A phenylalanine on a helix near the N terminus is the landmark of this site, its ring lying among leucine and methionine side chains. The target is an Hpt domain-containing protein from Polaromonas, and the binder is a helical minibinder of 74 residues. Binding has not been measured; every structure and outcome here is a computed prediction.

Target sequence: MSRSRLELLQFMEAQRADYRRTLPEKMTQIEALWHDAQQAGEAPDKLGALERLAHSLHGTAGTYGFRDLSHAGHALELAVRALMDAGAAPTGAQQLQITQAINAVRLSLPSQSPLTLP

Starting binder: SVEPEWLRESKIFLFSSKKYLEAKKPQMTEKEVKELKEKIGKFKEKIEELDEEGSKKAEEELLEVLLKLVERIK

Predicted starting complex, target first:
């Protein structure tokens, strides 16, 4: 393997690792958007933002090879879109569906543990 | 739906190549930027056409340009 080829591969792996490091913040944003979407007068804007974030997560995580995360993002996107299409406050079943999709995203996050300092 | 492995891998390499351009553009000449953009564009076109053989050839040309940049810039 040439030195230049190794350096290029290391750069590209660094890009994937950088994306991985953004995921805890994206998880926080998902949780906040869902919380805010349940407040009076904010639901349409917050549901739209949540759907866009879930859509972006589905695409980008898939591109970087985080397949479980991509699938969980897609499930969340579909659940949020279904609620948006209904145009009303979520039923208990819709709340459960979205909560379960959010939990699936959380459980699908790739590990961050190698970055812990003593 | 299931995407062919070559298509998925090609999309990853395309995305990574665009990130390299973004990160290293301040250290590149105008000629180098133009050439890298052209190779990225050709690779993207072959991927969108679902042309596996054309994508492989375009990827090899893109890789050659990237390796020259890596050697020069470090």
């Amino acid at each position: 393997m040439s030195r230049s080829r190794l350096e290029l591969l290391q750069f590209m792996e660094a890009q994937r690792a950088d994306y991985r490091r953004t995921l805890p913040e994206k998880m926080t944003q998902i949780e906040a958007l869902w919380h805010d979407a349940q407040q009076a007068g904010e639901a349409p804007d917050k549901l739209g933002a949540l759907e866009r974030l879930a859509h972006s997560l589905h695409g980008t995580a898939g591109t970087y090879g985080f397949r479980d995360l991509s699938h969980a993002g897609h499930a969340l996107e579909l659940a949020v879109r279904a609620l948006m299409d209904a145009g009303a406050a979520p039923t208990g079943a819709q709340q459960l569906q979205i909560t379960q999709a959010i939990n699936a995203v959380r459980l699908s996050l790739p590990s961050q543990s190698p970055l812990t300092l003593p | 739906s299931v995407e062919p492995e070559w298509l998925r891998e090609s999309k990853i390499f395309l995305f990574s190549s665009k990130k390299y351009l973004e990160a290293k553009k301040p250290q590149m000449t105008e000629k180098e930027v133009k050439e890298l953009k052209e190779k990225i564009g050709k690779f993207k076109e072959k991927i969108e056409e679902l042309d596996e053989e054309g994508s492989k050839k375009a990827e090899e040309e893109l890789l050659e340009v990237l390796l020259k940049l890596v050697e020069r810039i470090k």

The starting design is the first baseline, the running best on which each variant is built and against which it is judged. On binder helix 1, I12 and F15 rest on target T63, F13 and S16 meet target M12, and Y20 and A23 cover the landmark, target F11. On binder helix 3, L66, L67 and V70 gather around target L8. All swaps are in the binder.

E71G, on helix 3, ranks about level with the baseline and is not kept. The glutamate hydrogen-bonds to target S4, whereas glycine only grazes that serine. The bond therefore seems to contribute little.

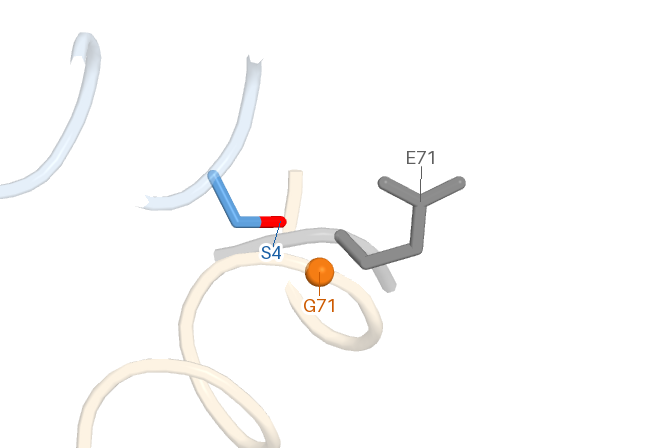
E71G beside target S4, with the old side chain in gray, the new one in orange and target residues in blue. The close-ups each come from a single predicted structure, whose polar contacts are dashed; the text follows the consensus of the predictions, so the two can differ.

V70Y ranks worse. This helix 3 valine sits against target S4, E7 and L8, and with tyrosine there the binder cannot be placed confidently on the target. A large phenol ring may need more room than the spot offers.

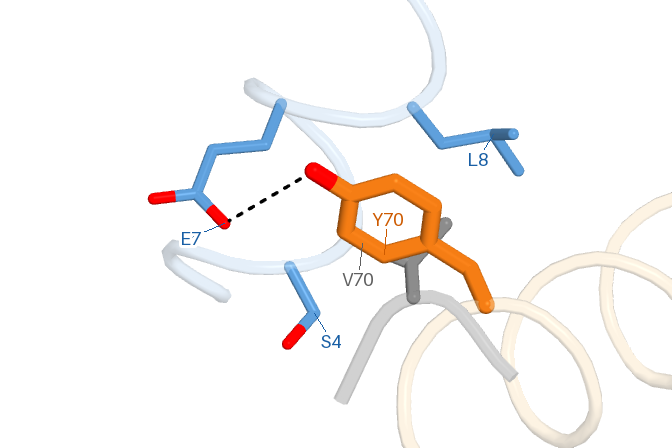
V70Y with target S4, E7 and L8.

L67F is inferior by the score. One turn earlier on helix 3, the leucine lies across target S4, R5 and L8; the phenylalanine variant has no reliable docking. Both side chains are nonpolar, which suggests that shape matters here as well as hydrophobicity.

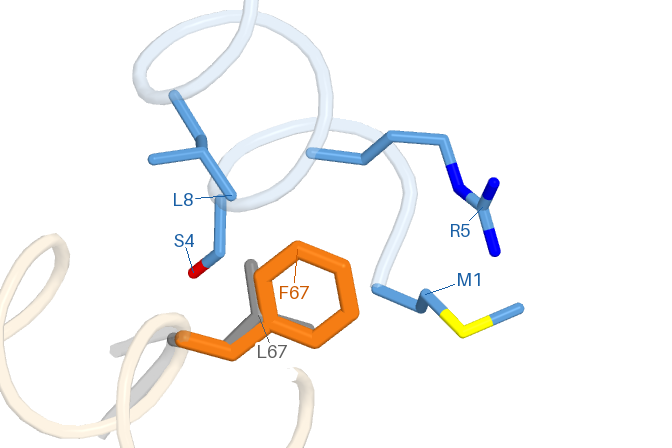
L67F among target M1, S4, R5 and L8.

With F15M, on helix 1, the ranking is essentially unchanged, and the baseline stays. Methionine rests against target T63 and Y64 just as phenylalanine does. A long, flexible nonpolar chain can apparently stand in for the ring.

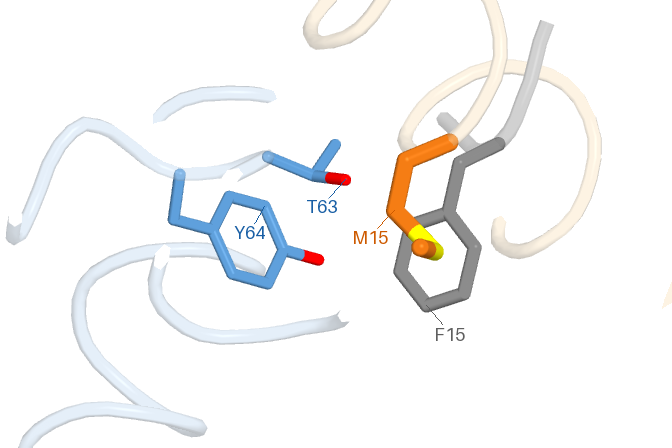
F15M next to target T63 and Y64.

The variant combining K11N and L67V ranks worse. Binder K11, on helix 1, only brushes target T63, while binder L67 is well seated on target S4, R5 and L8. After the swaps the placement is uncertain. Valine may be too short to cover the leucine's patch, but neither swap is tested alone.

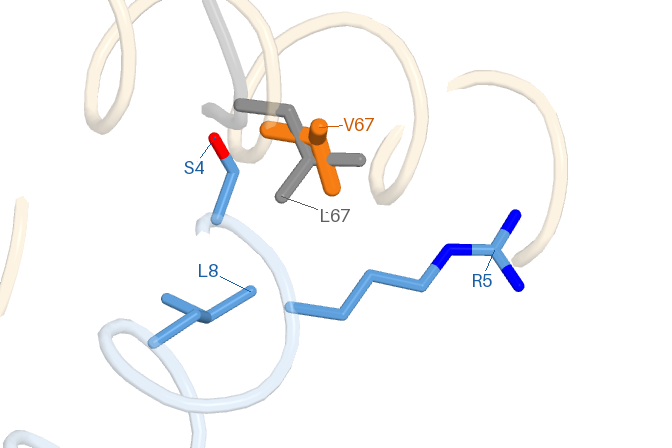
L67V with target S4, R5 and L8.

F15I together with L67P is inferior to the baseline. The original residues engage target T63 and Y64 and the patch around target L8, respectively, and the variant yields no trustworthy complex. Proline lacks a backbone amide hydrogen and could distort helix 3, while isoleucine could fit poorly at position 15. The two effects cannot be separated.

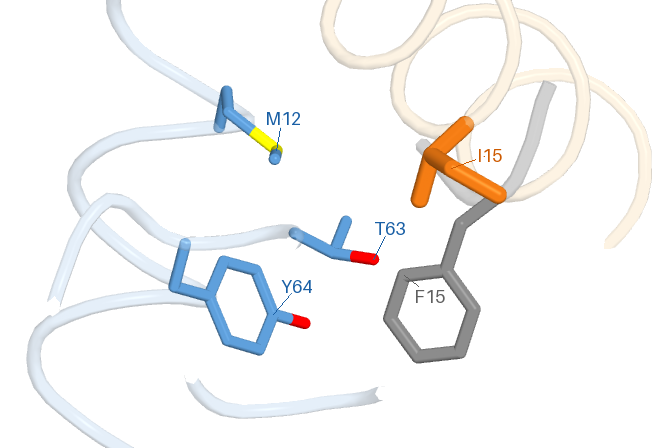
F15I near target M12, T63 and Y64.

K74F, at the binder's C-terminal tip, ranks worse. The lysine lies near target R3, so removing its positive charge might be expected to ease repulsion, yet the binder's position becomes uncertain. Perhaps an aromatic ring is ill suited to this charged edge of the site.

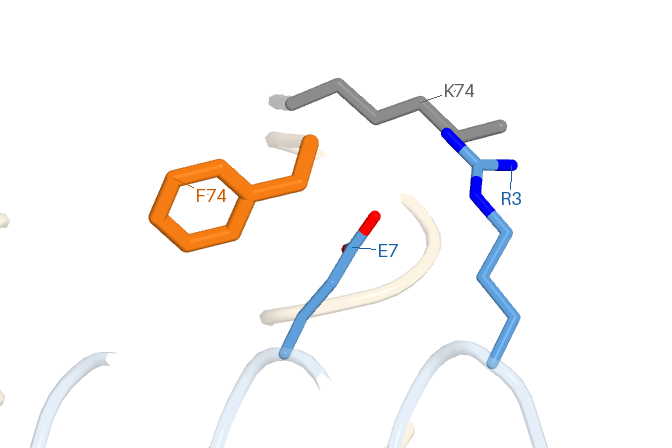
K74F with target R3 and E7.

By the score, S17V is inferior. This helix 1 serine makes only glancing contact with target M12, and the valine variant finds no dependable orientation. So marginal a contact does not explain the result.

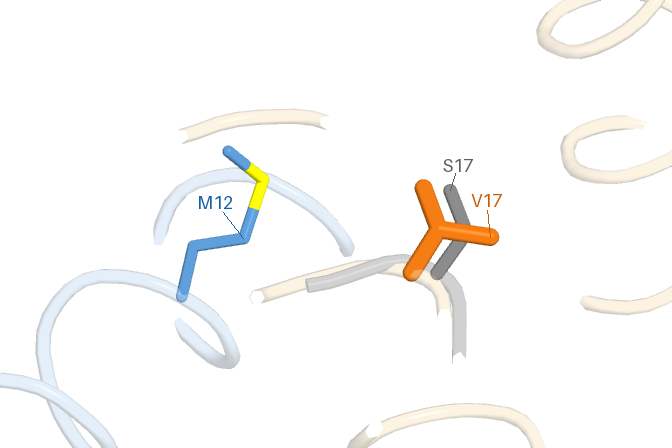
S17V beside target M12.

F13A ranks below the baseline. The ring reaches from helix 1 onto target M12, and once it is cut back to a methyl group the complex is no longer predicted with confidence. Loss of nonpolar surface is the likely cause.

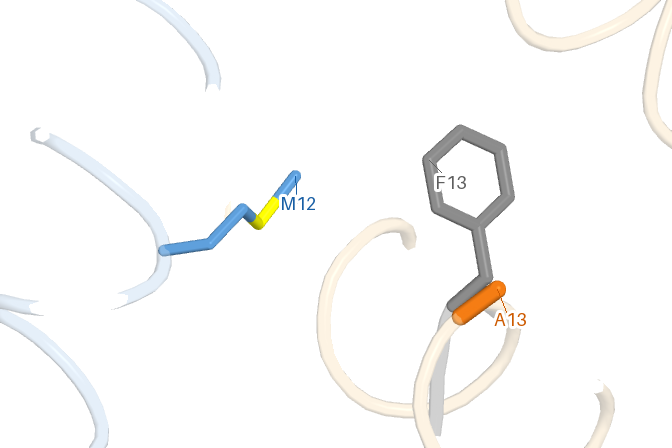
F13A and target M12.

The E71Y variant ranks worse. It replaces the glutamate that hydrogen-bonds to target S4, and no clear binding geometry emerges. Since glycine gives up that bond without penalty, the trouble more probably comes from the bulky ring.

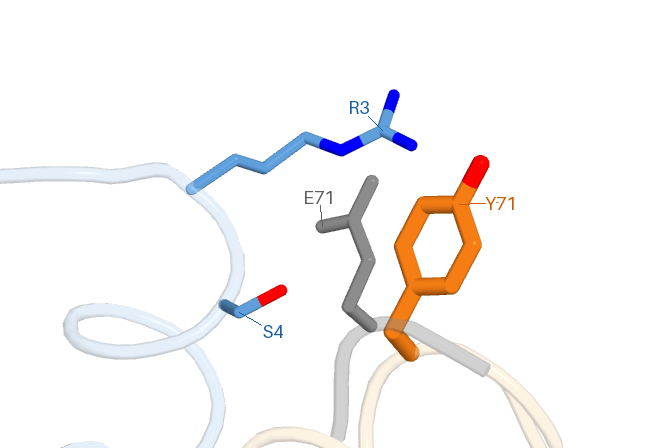
E71Y with target R3 and S4.

E71Q roughly ties with the baseline, which remains the starting design. Glutamine merely skims target S4, without the glutamate's hydrogen bond. As with glycine, neither that bond nor the negative charge appears necessary.

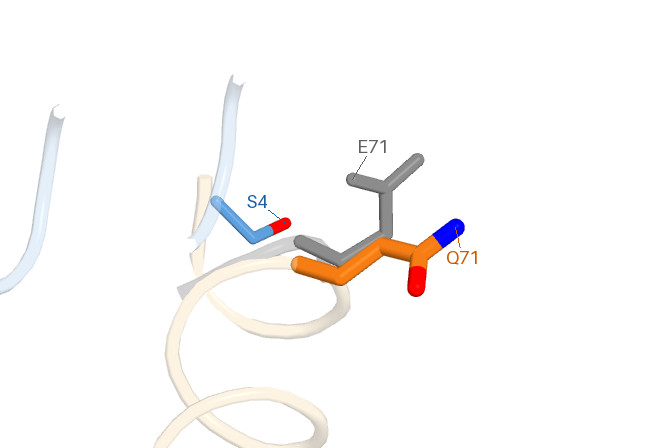
E71Q next to target S4.

L63I, on helix 3, is inferior by the score. The leucine sits at the fringe of target R5 and L8, and its isomer leaves the docking unresolved. These light contacts explain little, though branching close to the backbone may disturb the helix or its packing.

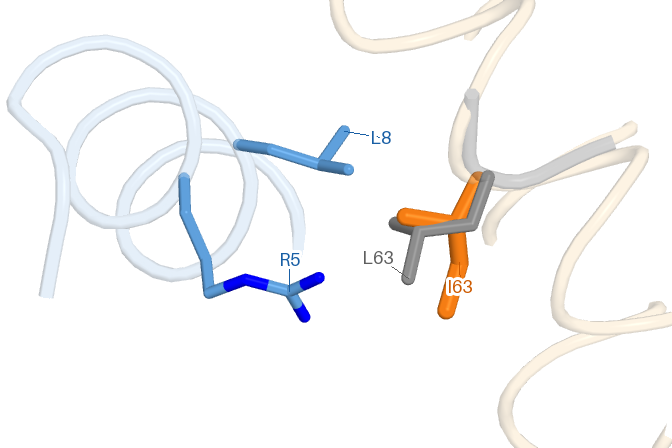
L63I near target R5 and L8.

R8F and S16N, both on helix 1, together rank far better and become the baseline. Binder R8 holds a positive charge near target R67, whereas phenylalanine settles against target G65 and R67. Position 16 stays in contact with target M12 as asparagine. Elsewhere, binder K19 leaves target Q15, and binder K74 is no longer close to target R3. Trading repulsion for a ring that can lie against a glycine backbone and an arginine side chain is a plausible source of the gain, but no variant isolates either swap.

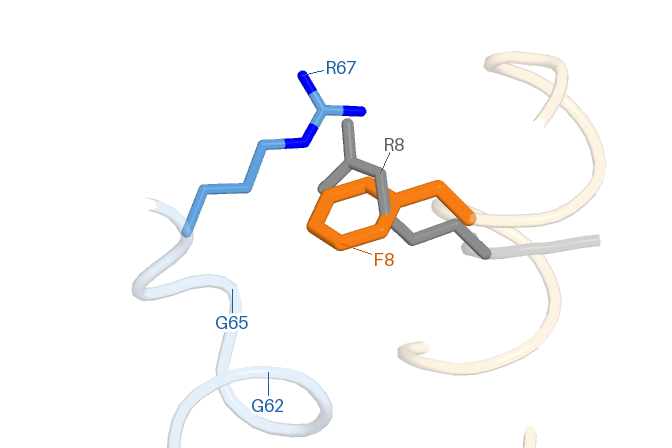
R8F with target G62, G65 and R67.

Against this new baseline, F15A with L63V ranks worse. Alanine still touches target T63 but no longer reaches target Y64, and valine keeps a faint contact with target R5 while losing target L8. Binder E71 gains a hydrogen bond to target S4, and binder E5 loses its salt bridge to target R67. Shrinking both side chains probably thins the nonpolar packing, although each swap's share is unknown.

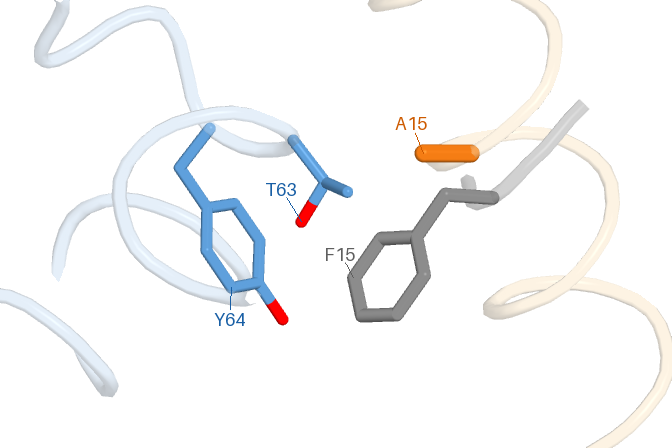
F15A beside target T63 and Y64.

V70S ranks far worse. The valine's seat on target S4, E7 and L8 gives way to a complex that cannot be modelled reliably. With a small polar residue and a large aromatic one both faring poorly, this position seems to call for a compact nonpolar side chain.

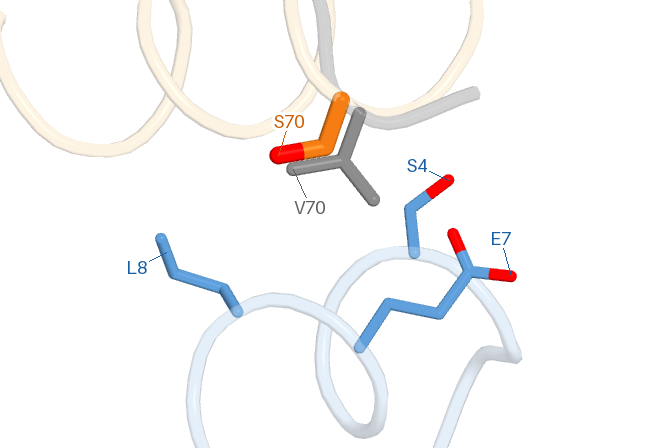
V70S among target S4, E7 and L8.

E5W, early in helix 1, is inferior to the baseline. The glutamate forms a salt bridge with target R67, while tryptophan hardly reaches that arginine. The variant appears to surrender a charge pair and get little packing in return.

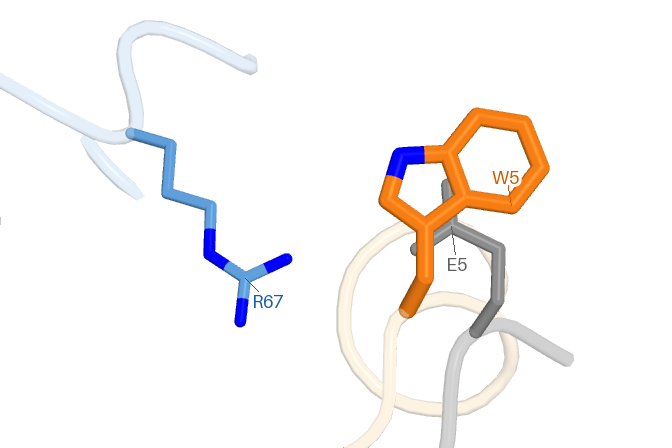
E5W and target R67.

L67E is far inferior by the score. Glutamate lies along target R5 and forms a salt bridge with it, but the leucine's packing against target S4 and L8 is gone. The new charge pair apparently cannot pay for that loss, and a carboxylate is a poor neighbor for a nonpolar patch.

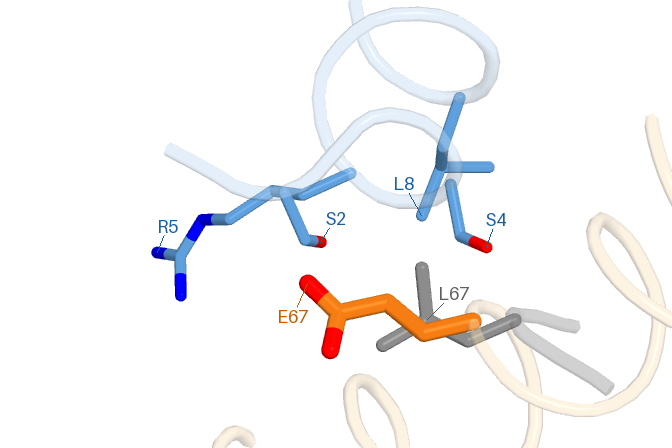
L67E with target S2, S4, R5 and L8.

K74R ranks better and is carried forward. In the baseline the lysine has only a passing contact with target E7. Arginine forms a salt bridge with that glutamate, hydrogen-bonds to target S4 and rests against target R3. Its broad guanidinium group can engage several partners at once, which seems to outweigh the nearby positive charge of target R3.

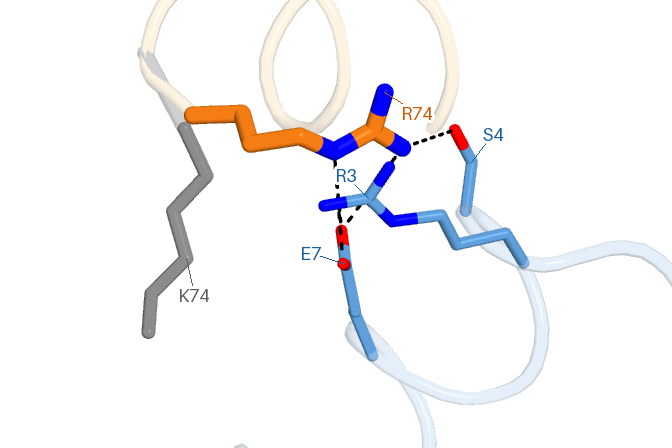
K74R among target R3, S4 and E7.

E59A, on helix 3, ranks far better and joins the baseline. The glutamate has no consistent contact with the target, whereas alanine sits against target P118 at the C terminus. The wider interface shifts too: binder I12 gains packing on target T63, binder K19 on target F11, and binder L63 on target L117. Meanwhile binder F13 leaves target M12, binder Y20 leaves target L8, and binder K24 leaves target F11. Replacing a carboxylate with a methyl group probably lets the target's nonpolar tail lie against the binder.

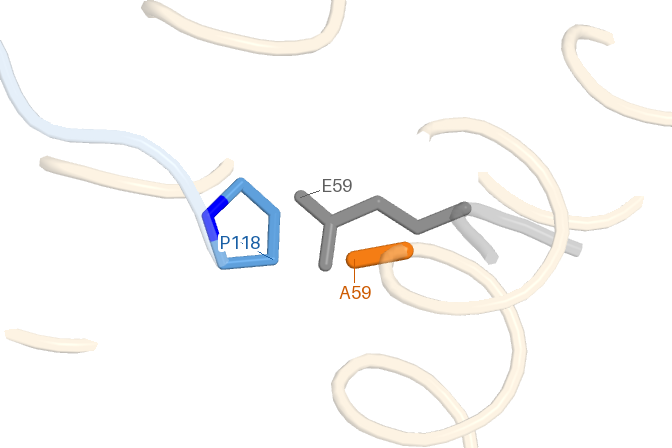
E59A beside target P118.

The best design overall carries R8F, S16N, E59A and K74R. It ranks far better than the start, and its interface is predicted with confidence.

Final binder: SVEPEWLFESKIFLFNSKKYLEAKKPQMTEKEVKELKEKIGKFKEKIEELDEEGSKKAAEELLEVLLKLVERIR

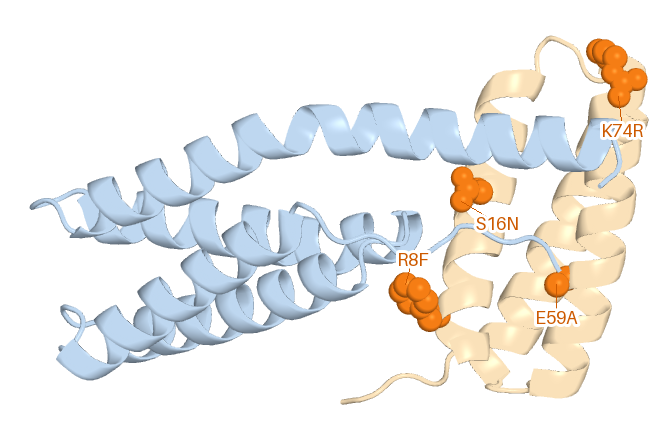
The whole final complex, with the target in pale blue, the binder in pale orange and side chains that differ from the start as orange spheres.

For this target, the predictions favor a well-fitted nonpolar face with charge pairs at its ends. On binder helix 3, L66, L67 and V70 cover target L8. Leucine at 67 and a compact valine at 70 outrank every replacement tried. Binder A59, L63 and F13 receive the target's tail at L117 and P118, with a small uncharged residue preferred at 59, leucine at 63 and a large nonpolar one at 13.

On binder helix 1, K19, Y20 and A23 surround target F11, and I12 lies on target T63 and G65. Binder position 15 is best served by a side chain that reaches target T63 and Y64, as phenylalanine and methionine do. Binder F8, against target G65 and R67, and binder N16, against target M12, are favored as a pair. At the ends, the preferred residues are glutamate at binder position 5, facing target R67, and arginine at binder position 74, facing target E7.

The predictions disfavor aromatic rings at binder positions 5, 67, 70, 71 and 74, and polar replacements at 67 and 70, even one that adds a salt bridge. The hydrogen bond from binder position 71 appears dispensable, while the close nonpolar fit around target L8 is worth preserving.